# Mutating a nanobody against an Immunity protein 35 domain

The nanobody covered a surface made of a helical face and a neighbouring strand on its target, an Immunity protein 35 domain-containing protein from Streptomycetaceae. All structures and binding effects here were computed, and none was measured experimentally.

Target sequence: MLTEEDARRLVLAEIDAVRDRVEYDLEIQQVEALPFGWIFYWGAVRDGRRGQRPPLGGNGPFLVDRENERLIGLPTCAPVARQIADYERRLRREAHARNLAAKQAAQQCGTAPPPSATEST

Starting nanobody: EVQLVESGGGVVQPGGSLRLSCAASGFTISDYNMYWYRQAAGIERELIASINSAGRTNYVDSVKGRFTISRDNSENTMYLQMNSLRAEDTGLYYCAALERGVVEGRLYWGQGTLVTVSS

Numbering is sequential along each chain, not an antibody scheme. Every mutation was in the binder, and each trial was built on and compared with the best design so far.

## 1. N33S

N33 in CDR1 hydrogen-bonded to target E14. With N33S, predicted binding stayed about where it was. Serine kept that bond, suggesting that either small polar side chain could serve. The mutation was not carried forward.

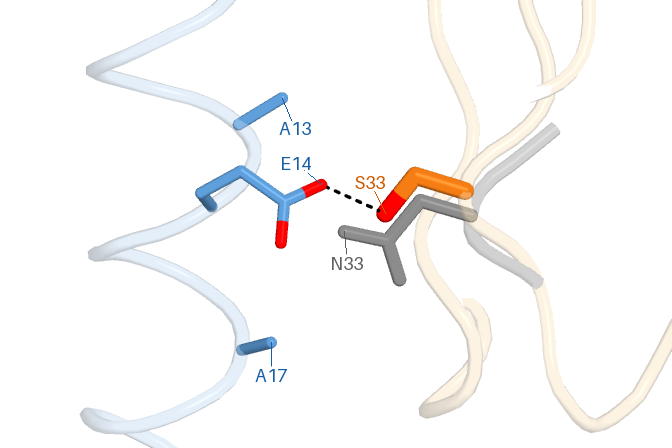
N33S beside target A13, E14 and A17, with the old side chain gray, the new one orange and target residues blue. Only one of the repeated predictions is pictured each time, with dashes for its possible hydrogen bonds; the description keeps to bonds found in a majority of the models.

## 2. R56F/E104P

R56 in CDR2 formed a salt bridge with target D20, while E104 in CDR3 paired with target R70 and R90 and rested against I72. Provided R56F/E104P was present, the modelled hold loosened. No reliable pose emerged, but neither replacement could form a salt bridge, a plausible cost.

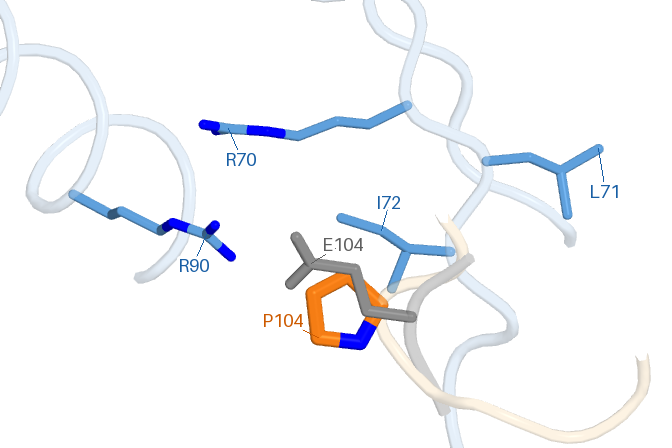
E104P with target R70, I72 and R90.

## 3. L107F

L107 in CDR3 lay against target L10 and bonded backbone to backbone with target E69. Upon L107F, the complex was predicted to form less readily. The variant could not be placed with confidence, so crowding by the larger ring was only a guess.

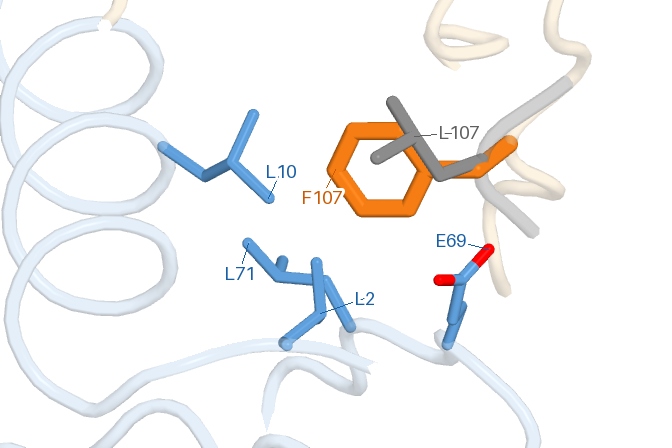
L107F overlaid on the earlier pose, near target L2, L10, E69 and L71.

## 4. Y35M/E104W

Y35 in CDR1 contacted target L10 and A13, and E104 paired with target R70 and R90. As a result of Y35M/E104W, predicted affinity was lost. The binding geometry was uncertain. Removing the acid may have hurt, but methionine's share was not isolated.

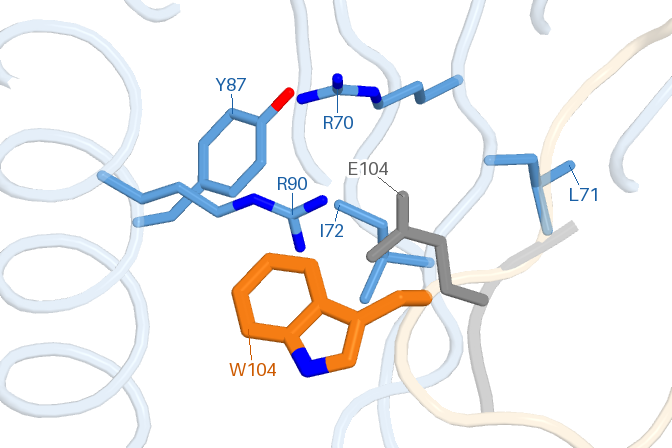
E104W among target R70, I72, Y87 and R90.

## 5. E104D/G105D

E104 engaged target R70 and R90, and its neighbour G105 shared a backbone hydrogen bond with target L71. In this binder, E104D/G105D reduced computed binding. Without a dependable pose, the cause remained open: shorter reach at 104 and an added charge at 105 were both candidates.

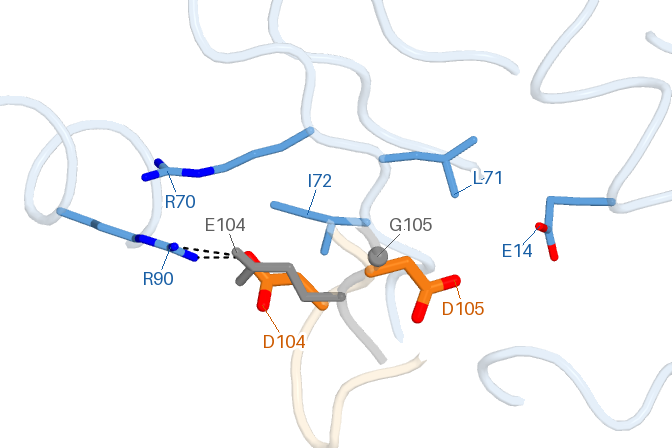
E104D/G105D with target E14, R70, L71 and R90.

## 6. R56N/G105S

R56 paired with target D20, and G105 bonded to the backbone of target L71. What happened with R56N/G105S was that predicted binding went up sharply, making this the best design so far.

N56 hydrogen-bonded to the backbone of target D16, and S105 preserved the strand pairing. Asparagine may have fitted the helix better, or serine, being less flexible than glycine, may have steadied CDR3. Both were carried forward, with neither credited alone.

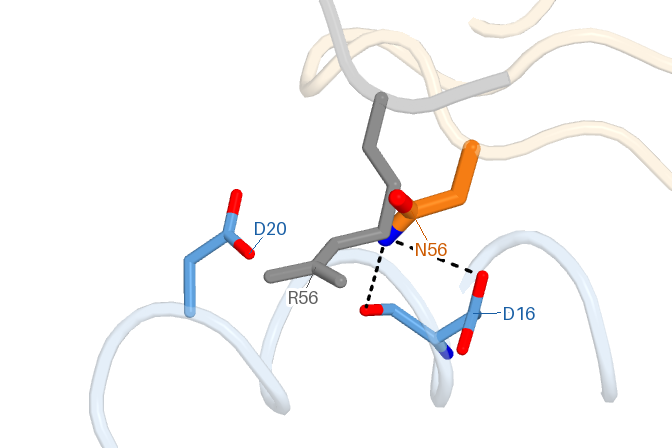
R56N near target D16 and D20.

## 7. Y35N/S50L

Y35 leaned on target L10 and A13, while S50 in CDR2 only grazed A13. With Y35N/S50L present, the modelled hold tightened greatly, and both mutations were kept.

L50 packed against target R9 and A13, while N35 hardly reached L10. Binder L47 gained contact with target D6, and binder N52 and N58 hydrogen-bonded to the target's A13 backbone and R9, respectively. Shifting bulk from position 35 to 50 probably seated CDR2 better on the helix.

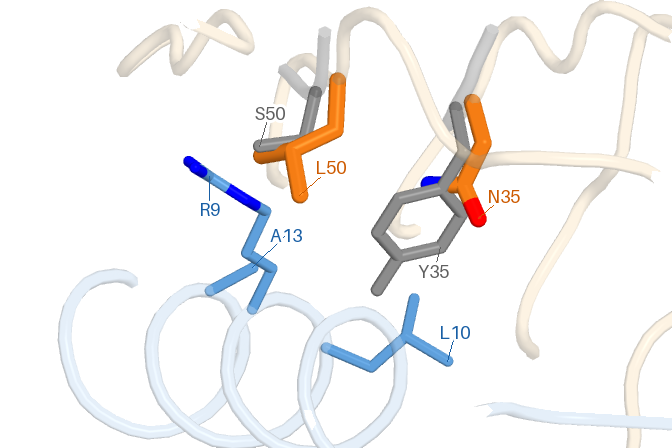
Y35N/S50L with target R9, L10 and A13.

## 8. L98D/R100L

In CDR3, L98 sat against target L71, and R100 now only brushed target E14. Upon L98D/R100L, the complex was expected to form far less readily. No trustworthy pose was found. Putting a charge into a hydrophobic contact was a likely penalty, though R100L may have contributed.

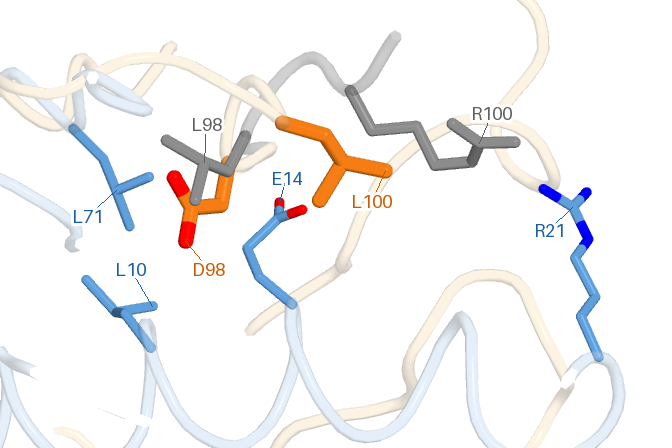
L98D/R100L overlaid on the earlier pose, with target L10, E14, R21 and L71.

## 9. N58Y/E104D

N58 in CDR2 hydrogen-bonded to target R9, and E104 contacted target R70, I72 and R90. With N58Y/E104D, computed affinity fell.

Y58 packed against target R9 in place of the hydrogen bond. D104 kept only the salt bridge to target R90, consistent with aspartate's shorter reach. Either loss could have mattered, and a salt bridge regained between binder R100 and target E14 evidently did not compensate.

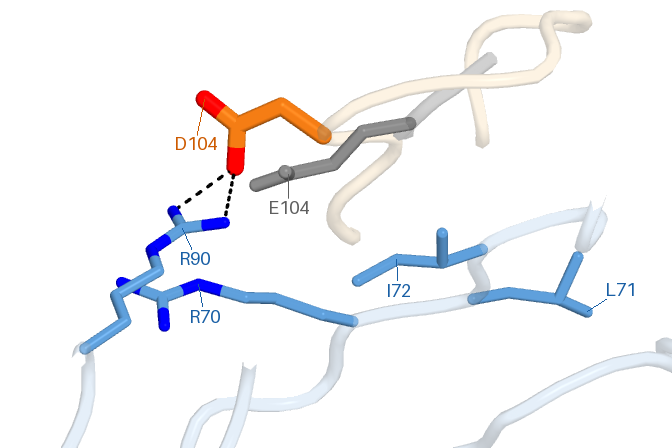
E104D beside target R70, I72 and R90.

## 10. N33K/N35I

N33 hydrogen-bonded to target E14, and N35 skimmed target L10. In this binder, N33K/N35I greatly reduced predicted binding.

K33 formed a salt bridge with target E14 and touched A13, while I35 still scarcely met L10. However, binder L47 lost its packing with target D6, L50 its packing with target R9, and N52 its bond to target A13. The new side chains may have nudged the binder out of position, outweighing the added charge pair.

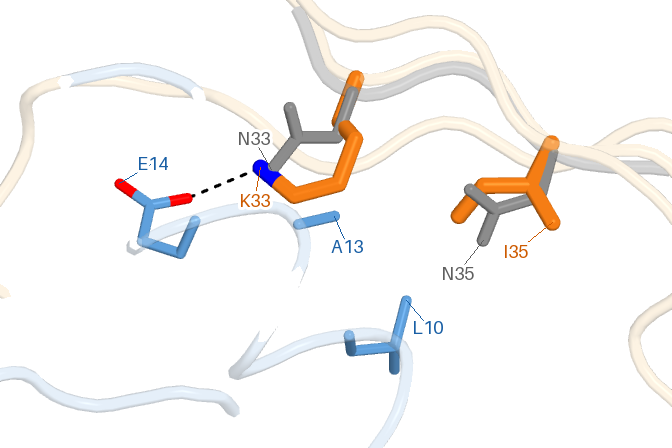
N33K/N35I with target L10, A13 and E14.

## 11. R100A

R100 made only marginal contact with target E14. With R100A, predicted binding went up, and this became the best design so far.

Alanine touched just as little, but the backbone of binder G101 gained a hydrogen bond to target E14, while binder N56 lost its packing with target D16. Trimming the side chain may have let CDR3 settle. It also removed a positive charge that had been near target R21 in the starting design.

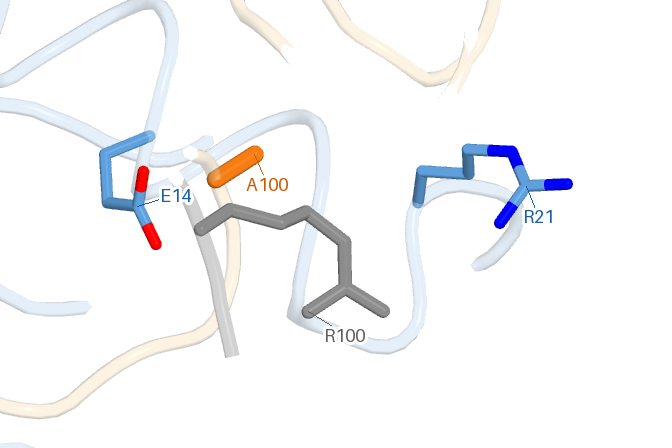
R100A near target E14 and R21.

## 12. N52F/L107H

N52 in CDR2 touched target A13 and bonded to its backbone. L107 rested against target L2 and E69 and paired with the latter's backbone. Once N52F/L107H was present, the modelled hold loosened greatly. No convincing placement resulted, though losing a hydrogen-bonding side chain at 52 or an aliphatic one at 107 could explain the drop.

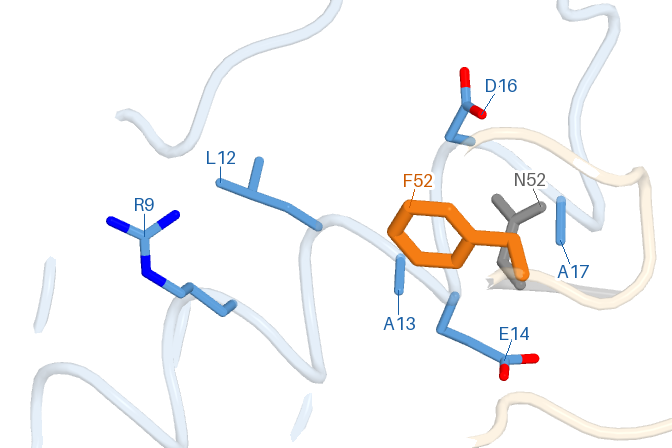
N52F overlaid on the earlier pose, near target A13, D16 and A17.

## 13. N35P

N35 had only a glancing contact with target L10. Upon N35P, the complex was predicted to form about as readily, so asparagine stayed.

Proline was similarly peripheral. Binder N33, Y37 and A54 gained packing, while binder L50 and Y59 lost contacts with target R9, and L107 with target L2. These shifts may have cancelled out.

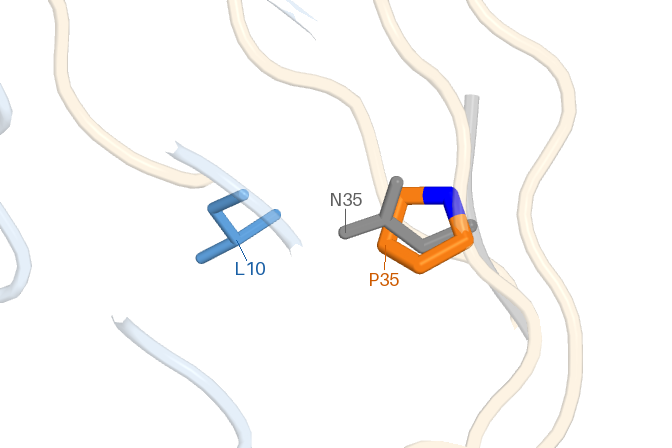
N35P beside target L10.

## 14. N35L/A100K

N35 and A100 lightly brushed target L10 and E14, respectively. As a result of N35L/A100K, much predicted affinity was lost.

L35 packed against target L10, and binder S105 added a bond to the target's L71 backbone, but K100 hardly reached target E14. Binder L47 lost its backbone bond to target D6, and binder Y59 and V60 lost contacts with target R9. Bulk at 35 or a long cation at 100 may have disturbed the seating.

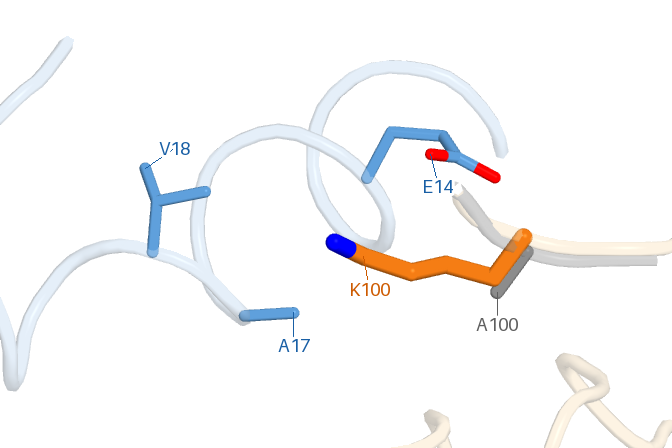
A100K with target E14, A17 and V18.

## 15. Y59F/G101D

Y59 in CDR2 and G101 in CDR3 used their backbones to bond to target R9 and E14, respectively. In this binder, Y59F/G101D left computed binding essentially unaltered and was not kept. Both bonds survived, presumably because neither needed a particular side chain. Extra packing by binder L47 and A54 brought no evident benefit.

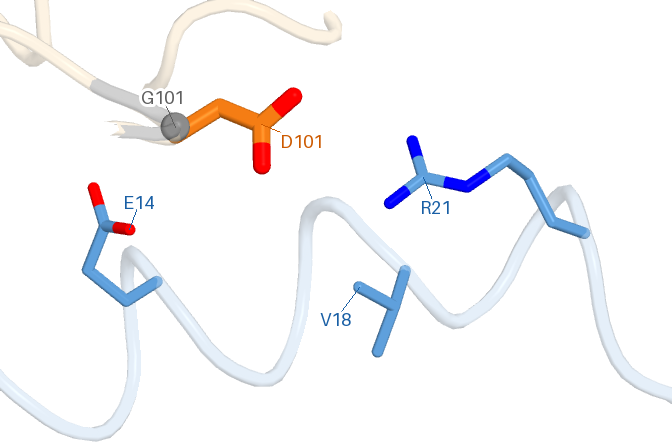
G101D near target E14, V18 and R21.

## 16. S53W/E104Y

S53 in CDR2 just reached target A17, while E104 formed salt bridges with target R70 and R90. What happened with S53W/E104Y was that predicted binding went down steeply.

W53 packed against target A17. Y104 hydrogen-bonded to both target arginines and lay against them and I72. Neutral contacts may have been a poor substitute for charge pairing, although tryptophan could also have been responsible.

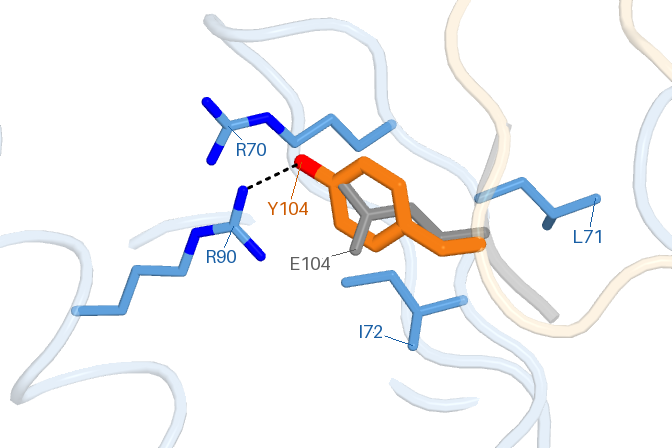
E104Y among target R70, I72 and R90.

## The best design and what the predictions favor

The best design came from trial 11 and carried Y35N/S50L/R56N/R100A/G105S. It was predicted to bind far better than the start, with a confidently modelled interface.

Final nanobody: EVQLVESGGGVVQPGGSLRLSCAASGFTISDYNMNWYRQAAGIERELIALINSAGNTNYVDSVKGRFTISRDNSENTMYLQMNSLRAEDTGLYYCAALEAGVVESRLYWGQGTLVTVSS

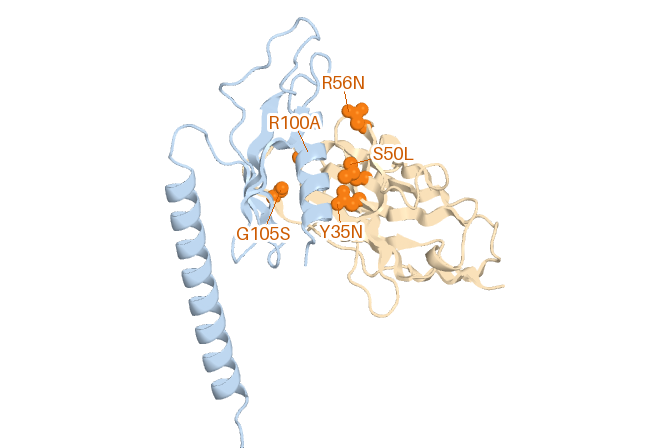
The final complex, with the target pale blue, the binder pale orange and side chains differing from the start as orange spheres.

Along the target's strand, the predictions favor backbone pairing of binder V103, S105 and L107 with target G73, L71 and E69, supported by leucines at binder 98 and 107 and by binder W109 against target E69. Glutamate at binder 104 has the charge and length to engage target R70 and R90. Every variant replacing it fared worse, although each carried another mutation.

Along the helix, they favor hydrophobic packing from binder L47, L50 and V60 around target D6, R9 and A13, with compact hydrogen-bonding side chains at binder 33, 52, 56 and 58. Alanine suits binder 100, while 59 and 101 work through their backbones and appear more tolerant.

The combinations to avoid put charge at binder 98, aromatic rings at 52 or 107, or branched hydrophobes at 35 alongside lysine at 33 or 100. Above all, the predictions favor preserving contacts across both helix and strand over adding a local one at their expense.